Mutations in a minibinder against a DjlA domain-containing protein

The binder covers a mostly helical surface of its target, a bacterial co-chaperone DjlA N-terminal domain-containing protein, where aliphatic and aromatic side chains lie beside a cluster of charged ones.

Target sequence: MIDAITRYFRARLDTAAAEGDAHLQRRLHLATAALLIEVARADDTVSDDELISLERGLSESFDLSVADIEELLTLAQDEATRATSYFQFTSLIKDHFSLDMKAKVIELLWQVAFADGRIDKYEEHFVRKIADLLYVPHHDFIAAKHRAQRGVRGR

Starting minibinder, 66 residues: SLDTPRDFMRIYRRLRAEGDSRDQAARLAALELILFVQVAYLNGMISEEERDRSIATILEEKRRNQ

Folding the sequences together gives this model.
């Protein structure tokens, strides 16, 4: 799964590699499309109606061609029964998000973990594992945790 | 838009099949799906308002399944 999706993104990025911010934005859109497909396909089956609705939403939201979206959905459908772990998910965005964007992801995960007034060890482990997979430095990880705690308490 | 309760249940069922308790599966399914929603927001695909509504729905599904 992840190898096929990664080759797909690399082929698209190589095609668009001559230009700066516009190409980065397209790569981020493709990575996010792959992530949405992974969530939609967490079990073994996705209905044809669900795929059509997802394709339409992706085409409208991400400035992707119909052919790009169809190829991405086909790759995800073929690989949907393999591990759909957060590891595969984070590997797609690791090289495309800025440190600031990665820190905002981590901060929101902390906010969610703090929302019910306690953190269990599995939630803490999940947030730490995502930060490690995204190569977020320890000081940025701790700063994001602290900001999230202030947000929940401070209202 | 995406069917957020269906997406939550797909992740939750996967985690339950891997051996997680109901509470663990619900907590982790919420985090995994919210990660996805935040990435969509930061990538400009959804508004801040749509992100916040999706998070609220995910947290409700978490409570229902804990």
């Amino acid at each position: 799964m992840i190898d096929a999706i990664t080759r797909y993104f690399r082929a698209r990025l190589d095609t668009a590699a001559a230009e700066g911010d516009a190409h980065l934005q397209r790569r981020l859109h493709l990575a996010t499309a792959a992530l949405l497909i992974e969530v939609a396909r967490a079990d073994d089956t996705v209905s044809d109606d669900e795929l059509i609705s997802l394709e339409r939403g992706l085409s409208e939201s991400f400035d992707l061609s119909v052919a790009d979206i169809e190829e991405l959905l086909t790759l995800a459908q073929d690989e949907a029964t393999r591990a759909t772990s957060y590891f595969q998910f984070t590997s797609l965005i690791k090289d495309h998000f800025s440190l600031d964007m990665k820190a905002k992801v981590i901060e929101l995960l902390w906010q969610v973990a703090f929302a019910d007034g306690r953190i269990d060890k599995y939630e803490e482990h999940f947030v730490r594992k995502i930060a490690d997979l995204l190569y977020v430095p320890h000081h940025d990880f701790i700063a994001a945790k602290h900001r999230a705690q202030r947000g929940v308490r401070g209202r | 838009s995406l069917d957020t309760p269906r997406d939550f249940m797909r992740i939750y069922r996967r985690l339950r099949a891997e051996g997680d308790s109901r509470d663990q599966a619900a907590r982790l399914a919420a985090l995994e799906l919210i990660l996805f929603v935040q990435v969509a927001y930061l990538n400009g695909m959804i508004s801040e308002e749509e992100r916040d509504r999706s998070i609220a729905t995910i947290l409700e599904e978490k409570r229902r399944n804990q």

All structures and binding effects described here are computed, not measured. Each mutant is compared with the reference, the best design so far, beginning with the starting sequence. Mutations are always in the binder and carry forward only when the mutant becomes the reference.

1. Does Leu31 to Arg weaken binding? Result: Yes, the predicted loss is large. In helix 2, Leu31 rests against target Leu109, Val112, Glu123 and Phe126. Arginine yields no reliable model of the complex, probably because this largely nonpolar site accommodates a charge poorly.

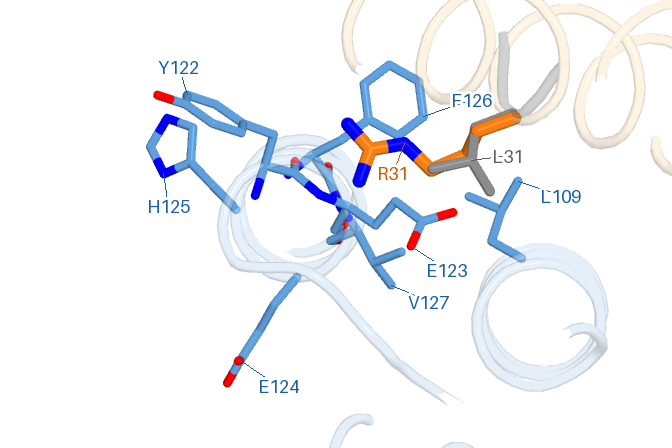
Leu31 to Arg is overlaid on the reference pose, with the old side chain gray, the new one orange, and target residues, including Leu109, Glu123 and Phe126, blue. The close-ups each come from a single predicted structure, whose polar contacts are dashed; only those that persist from model to model count as bonds in the text.

2. Does Lys62 to Asp compromise recognition of the target? Result: Yes, modelled recognition suffers badly. Lys62, in helix 3, forms a salt bridge with target Glu123. The mutant cannot be placed with confidence, plausibly because aspartate turns that attraction into repulsion.

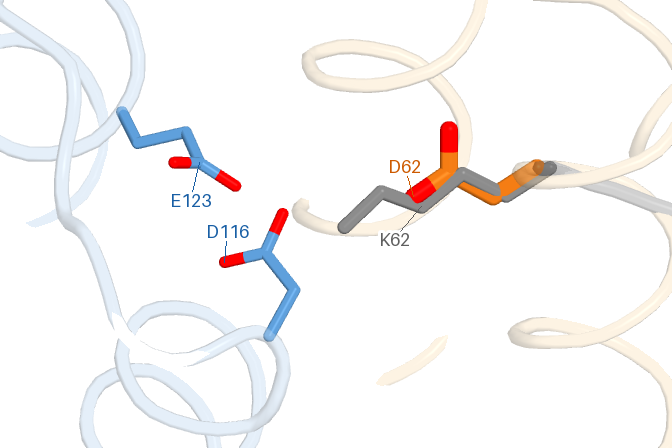
Lys62 to Asp is overlaid on the reference pose beside target Asp116 and Glu123.

3. Would the Leu31 to Asp mutant be a stronger or a weaker candidate for binding? Result: Much weaker, by prediction. No dependable arrangement replaces leucine's packing against target Leu109, Val112, Glu123 and Phe126. Both charges fare poorly here, suggesting a need for a nonpolar side chain.

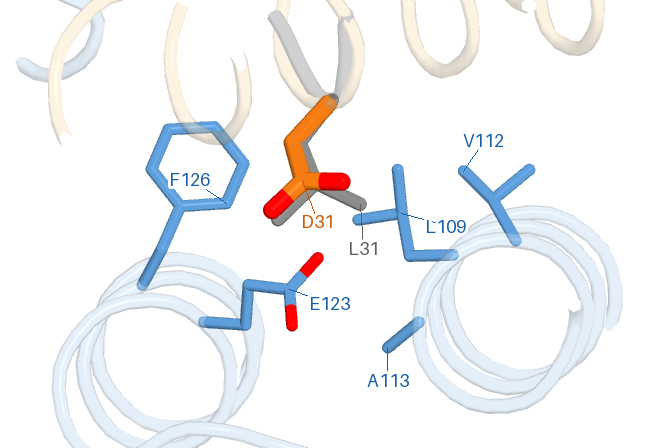
Leu31 to Asp is superimposed on the reference pose among target Leu109, Val112, Glu123 and Phe126.

4. Does Ile34 to Met give the target a stronger partner? Result: No, its computed binding is about equivalent. Ile34, in helix 2, touches target Leu108 and Val112, and methionine also reaches Leu109. Binder Leu31 and Leu59 gain contacts, while binder Leu35 loses target Leu109. The rearranged packing brings no apparent benefit, so Ile34 stays.

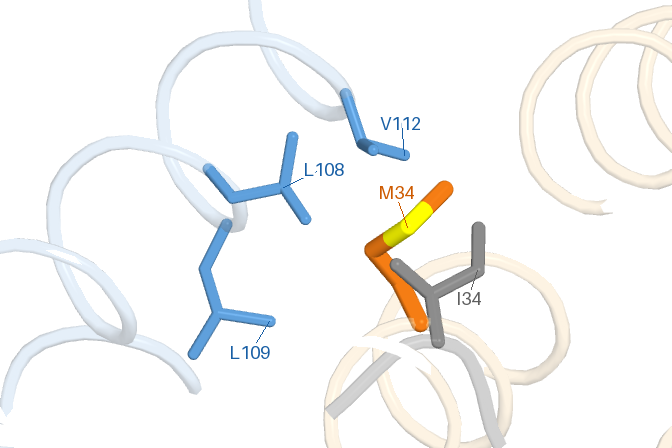
Ile34 to Met is shown with target Leu108, Leu109 and Val112.

5. Does Leu35 to Arg weaken binding? Result: Yes, it is expected to weaken it greatly. Binder Leu35, in helix 2, nestles among target Phe89, Leu109 and Ile130. The mutant has no convincing bound arrangement, likely because these hydrophobic residues offer nothing to offset a buried charge.

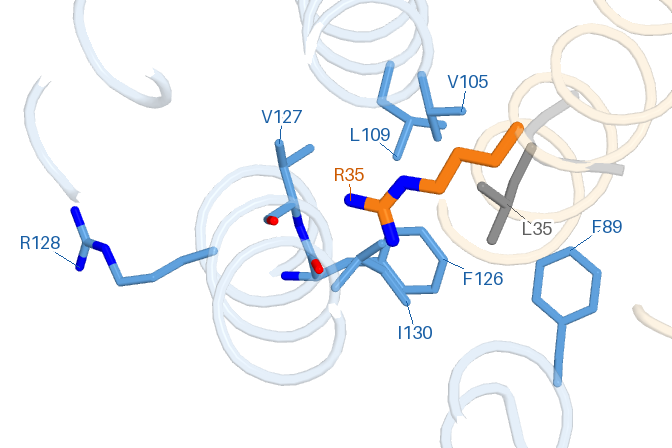
Leu35 to Arg is overlaid on the reference pose near target Phe89, Leu109 and Ile130.

6. Does Met45 to Arg compromise recognition? Result: Yes, predicted recognition declines. Met45 lies in a loop and only grazes target Leu28, yet arginine leaves the binder's placement uncertain. So faint a contact does not explain the loss.

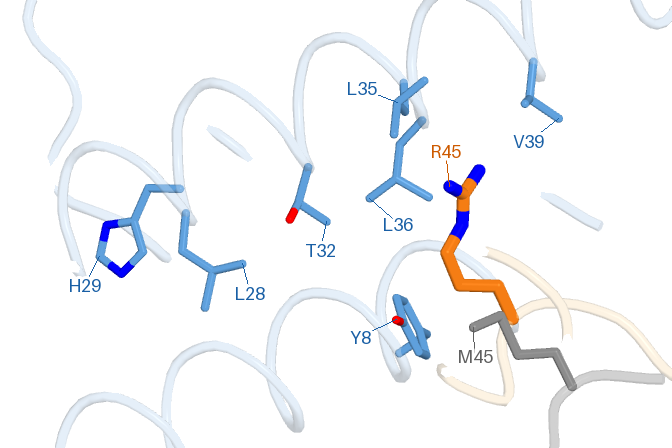
Met45 to Arg appears with target Tyr8, Leu28 and Thr32.

7. Would the Phe36 to Asn mutant be a stronger or a weaker candidate? Result: Weaker, the prediction suggests. From helix 2, Phe36 leans on target Leu35 and Phe89. Asparagine gives no trustworthy complex, perhaps because a small polar amide cannot replace the ring's hydrophobic surface.

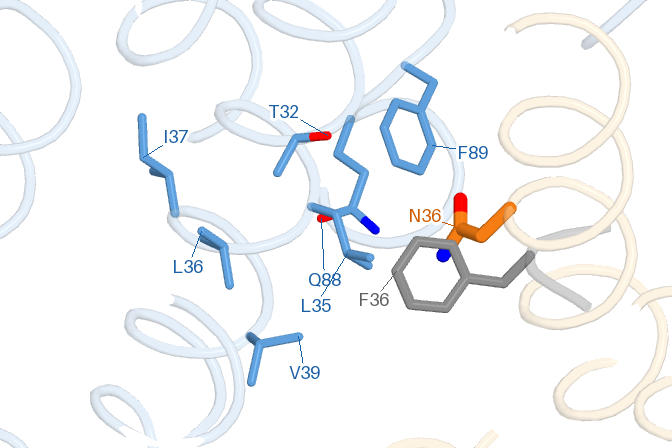
Phe36 to Asn is drawn with target Thr32, Leu35 and Phe89.

8. Does Arg27 to Phe give the target a stronger partner? Result: No, a far weaker one is predicted. Arg27, in helix 2, forms salt bridges with target Asp116, Asp120 and Glu123, despite the nearby positive charge of target Arg118. Phenylalanine cannot pair with these acids, which may be why no reliable binding mode emerges.

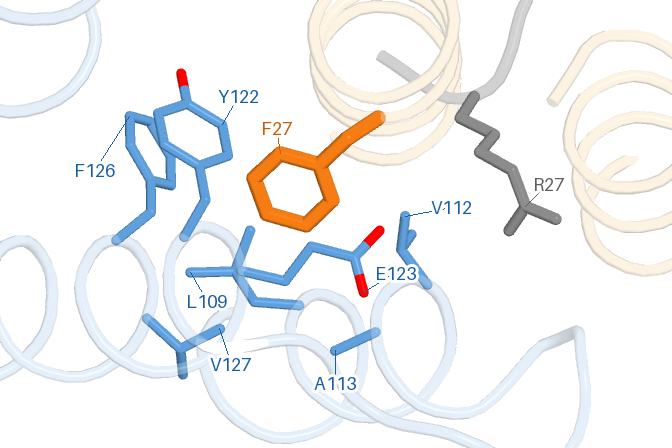
Arg27 to Phe is shown with target Tyr122, Glu123 and Phe126.

9. Does Gln24 to His weaken binding? Result: No, modelled binding looks unaffected. Gln24, in helix 2, lies against target Tyr122 and hydrogen-bonds to it. Histidine keeps the packing without the bond, while binder Arg14 gains contact with target Ala42. The bond seems dispensable or compensated, and the reference keeps Gln24.

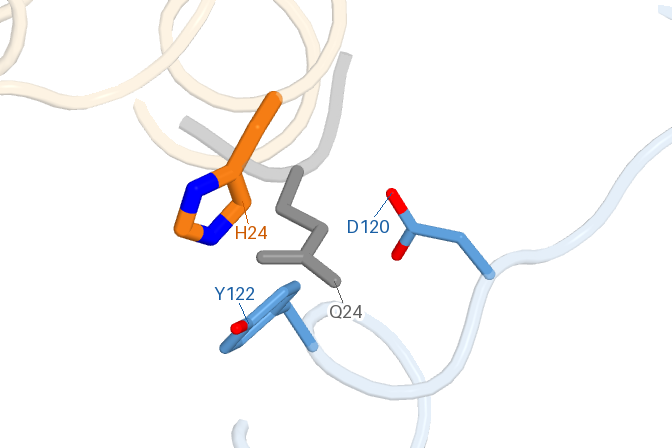
Gln24 to His appears beside target Asp120 and Tyr122.

10. Does Asn43 to Ser compromise recognition? Result: No, predicted recognition improves, and this mutant becomes the reference. Asn43, in helix 2, has no persistent target contact, whereas serine makes a backbone hydrogen bond to target Arg12. Binder Asp7 also gains a hydrogen bond to the backbone of target Met1, and binder Gln38 packs against target Lys104. The smaller side chain may let the surfaces settle together.

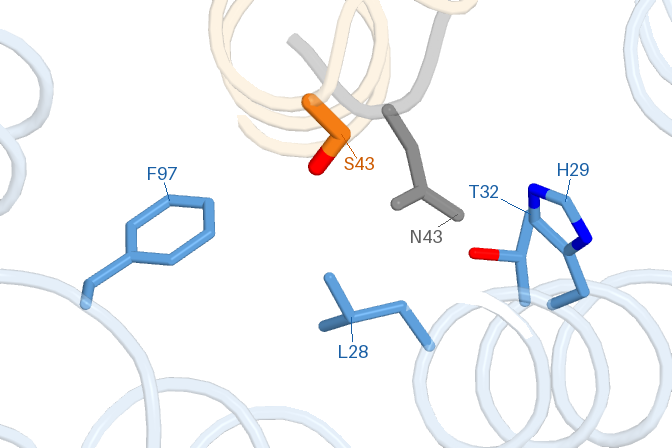
Asn43 to Ser is drawn with target Leu28, His29, Thr32 and Phe97.

11. Would the Leu31 to Phe mutant be a stronger or a weaker candidate? Result: Far weaker, as computed. Leucine fits among target Leu109, Val112, Glu123 and Phe126, but phenylalanine yields no credible complex. Hydrophobicity alone appears insufficient, and the rigid ring is probably too bulky.

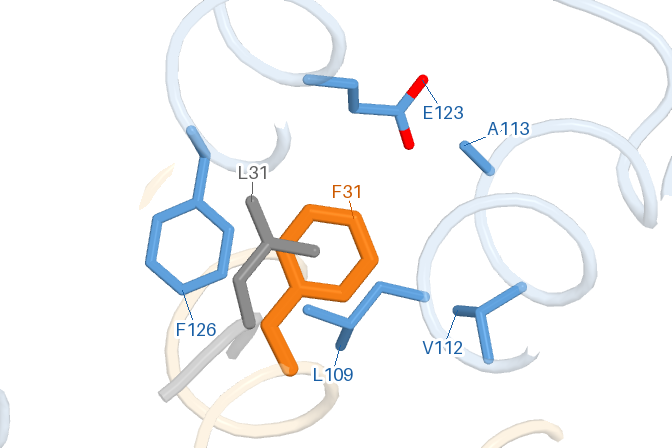
Leu31 to Phe is shown among target Leu109, Val112, Glu123 and Phe126.

12. Does Phe36 to Tyr give the target a stronger partner? Result: No, a comparable one is predicted. In the current reference, Phe36 contacts target Phe89. Tyrosine preserves this and adds target Met1 and Ile5. Given the asparagine result, the shared ring seems to be what matters. Phe36 stays.

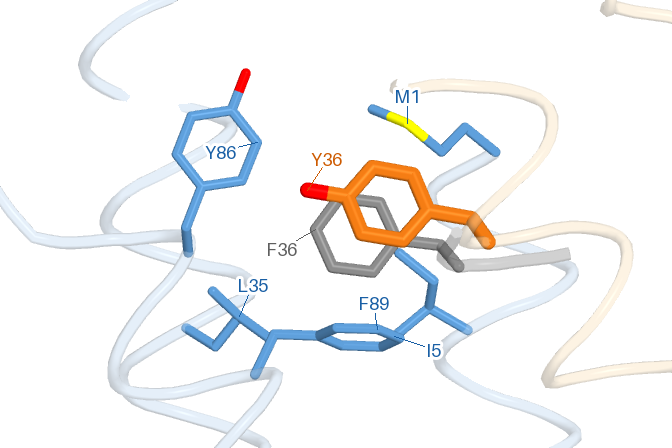
Phe36 to Tyr appears with target Met1, Ile5 and Phe89.

13. Does Leu35 to Phe weaken binding? Result: No, it strengthens predicted binding and is carried forward. In the reference, binder Leu35 touches target Leu109 and Ile130. Phenylalanine keeps both and extends to target Phe89, Thr90, Ile93 and Val105. This hydrophobic pocket apparently has room for a ring, unlike the site one helical turn away at binder position 31.

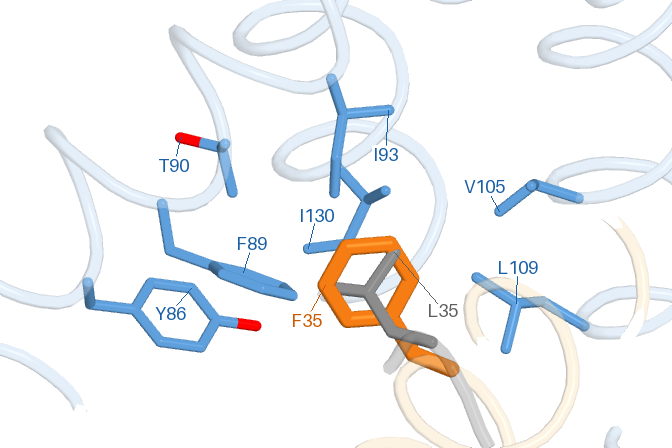
Leu35 to Phe is drawn among target Phe89, Thr90, Ile93, Val105, Leu109 and Ile130.

14. Does Ser43 to Tyr compromise recognition? Result: Yes, computed recognition falls sharply. Ser43 now rests against target Tyr8. Tyrosine instead meets target Leu28 and Phe97, and binder Arg27 loses its salt bridge with target Asp120. The large ring may shift the binder enough to disturb the far end of helix 2.

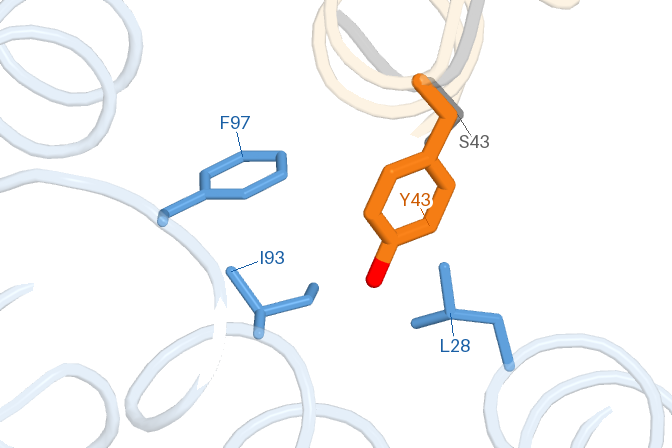
Ser43 to Tyr is shown with target Leu28, Ile93 and Phe97, with the reference binder overlaid on the mutant's pose.

15. Would the Glu32 to Asp mutant be a stronger or a weaker candidate? Result: Neither; its predicted binding is similar. Glu32, in helix 2, touches target Phe126. Aspartate retains that contact and adds packing and a hydrogen bond with target Tyr86, while binder Leu2 and Met45 reach target Leu36 and Thr32, respectively. Extra contacts need not improve a design, and Glu32 stays.

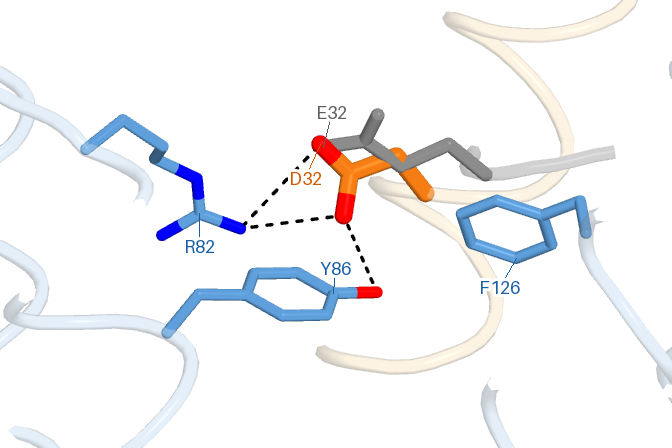
Glu32 to Asp appears with target Arg82, Tyr86 and Phe126.

16. Does Arg27 to Glu give the target a stronger partner? Result: No, a weaker one is expected. Glutamate still touches target Glu123, but arginine's salt bridges vanish and a negative charge now sits near target Asp116 and Glu123. That penalty presumably outweighs a contact gained between binder Phe36 and target Leu35.

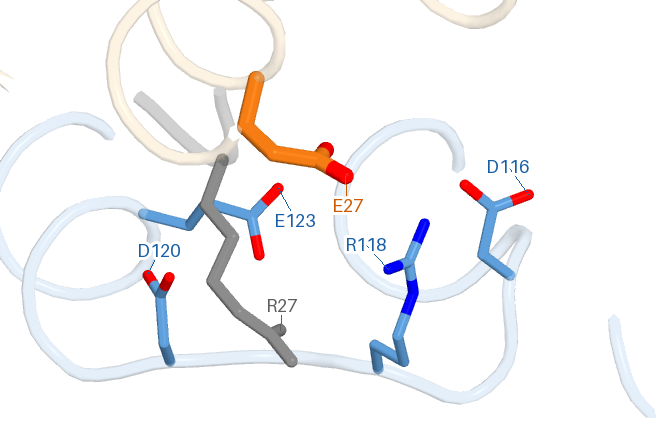
Arg27 to Glu is drawn with target Asp116, Arg118, Asp120 and Glu123.

17. Does Ile34 to Ala weaken binding? Result: No, modelled binding strengthens, making this mutant the reference. Isoleucine packs against target Leu108 and Val112, whereas alanine merely brushes them and Leu109. Binder Phe35 loses target Leu109, but binder Leu59 gains target Ala115, and binder Lys62 recovers its salt bridge with target Glu123. A side chain smaller than isoleucine or methionine may let helix 3 approach the target.

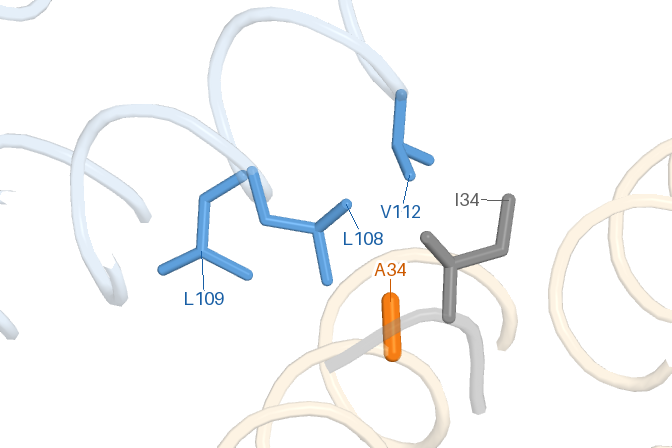
Ile34 to Ala is shown beside target Leu108, Leu109 and Val112.

The best design combines Asn43 to Ser, Leu35 to Phe and Ile34 to Ala. It is predicted to bind far better than the start, with a confidently modelled interface.

Final sequence: SLDTPRDFMRIYRRLRAEGDSRDQAARLAALELAFFVQVAYLSGMISEEERDRSIATILEEKRRNQ

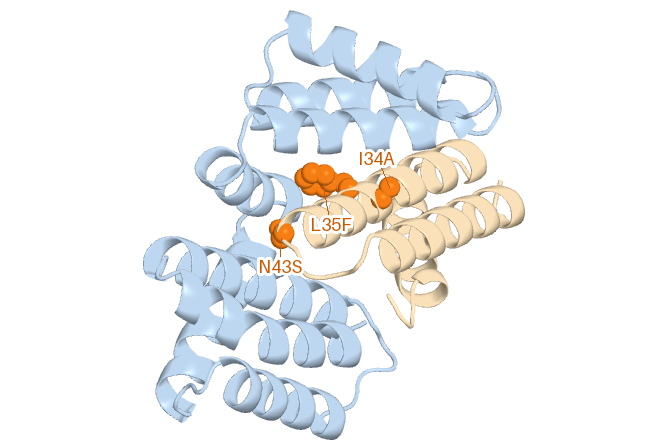
The whole final complex shows the target in pale blue and the binder in pale orange, with side chains that differ from the start as orange spheres.

For this target, the predictions favor a hydrophobic face on binder helix 2 with each side chain sized to its site: leucine at 31, phenylalanine at 35 and an aromatic ring at 36. They also favor positive charges at binder positions 27 and 62, facing the acidic patch around target Asp116 and Glu123, and small residues at binder positions 34 and 43, where alanine and serine do best among those tried. Histidine at binder position 24 and aspartate at 32 are tolerated without clear gain.

The predictions argue against giving the binder a charge or a bulky ring at 31, arginine at 35 or 45, asparagine at 36 or tyrosine at 43, and against giving up the positive charge at 27 or 62.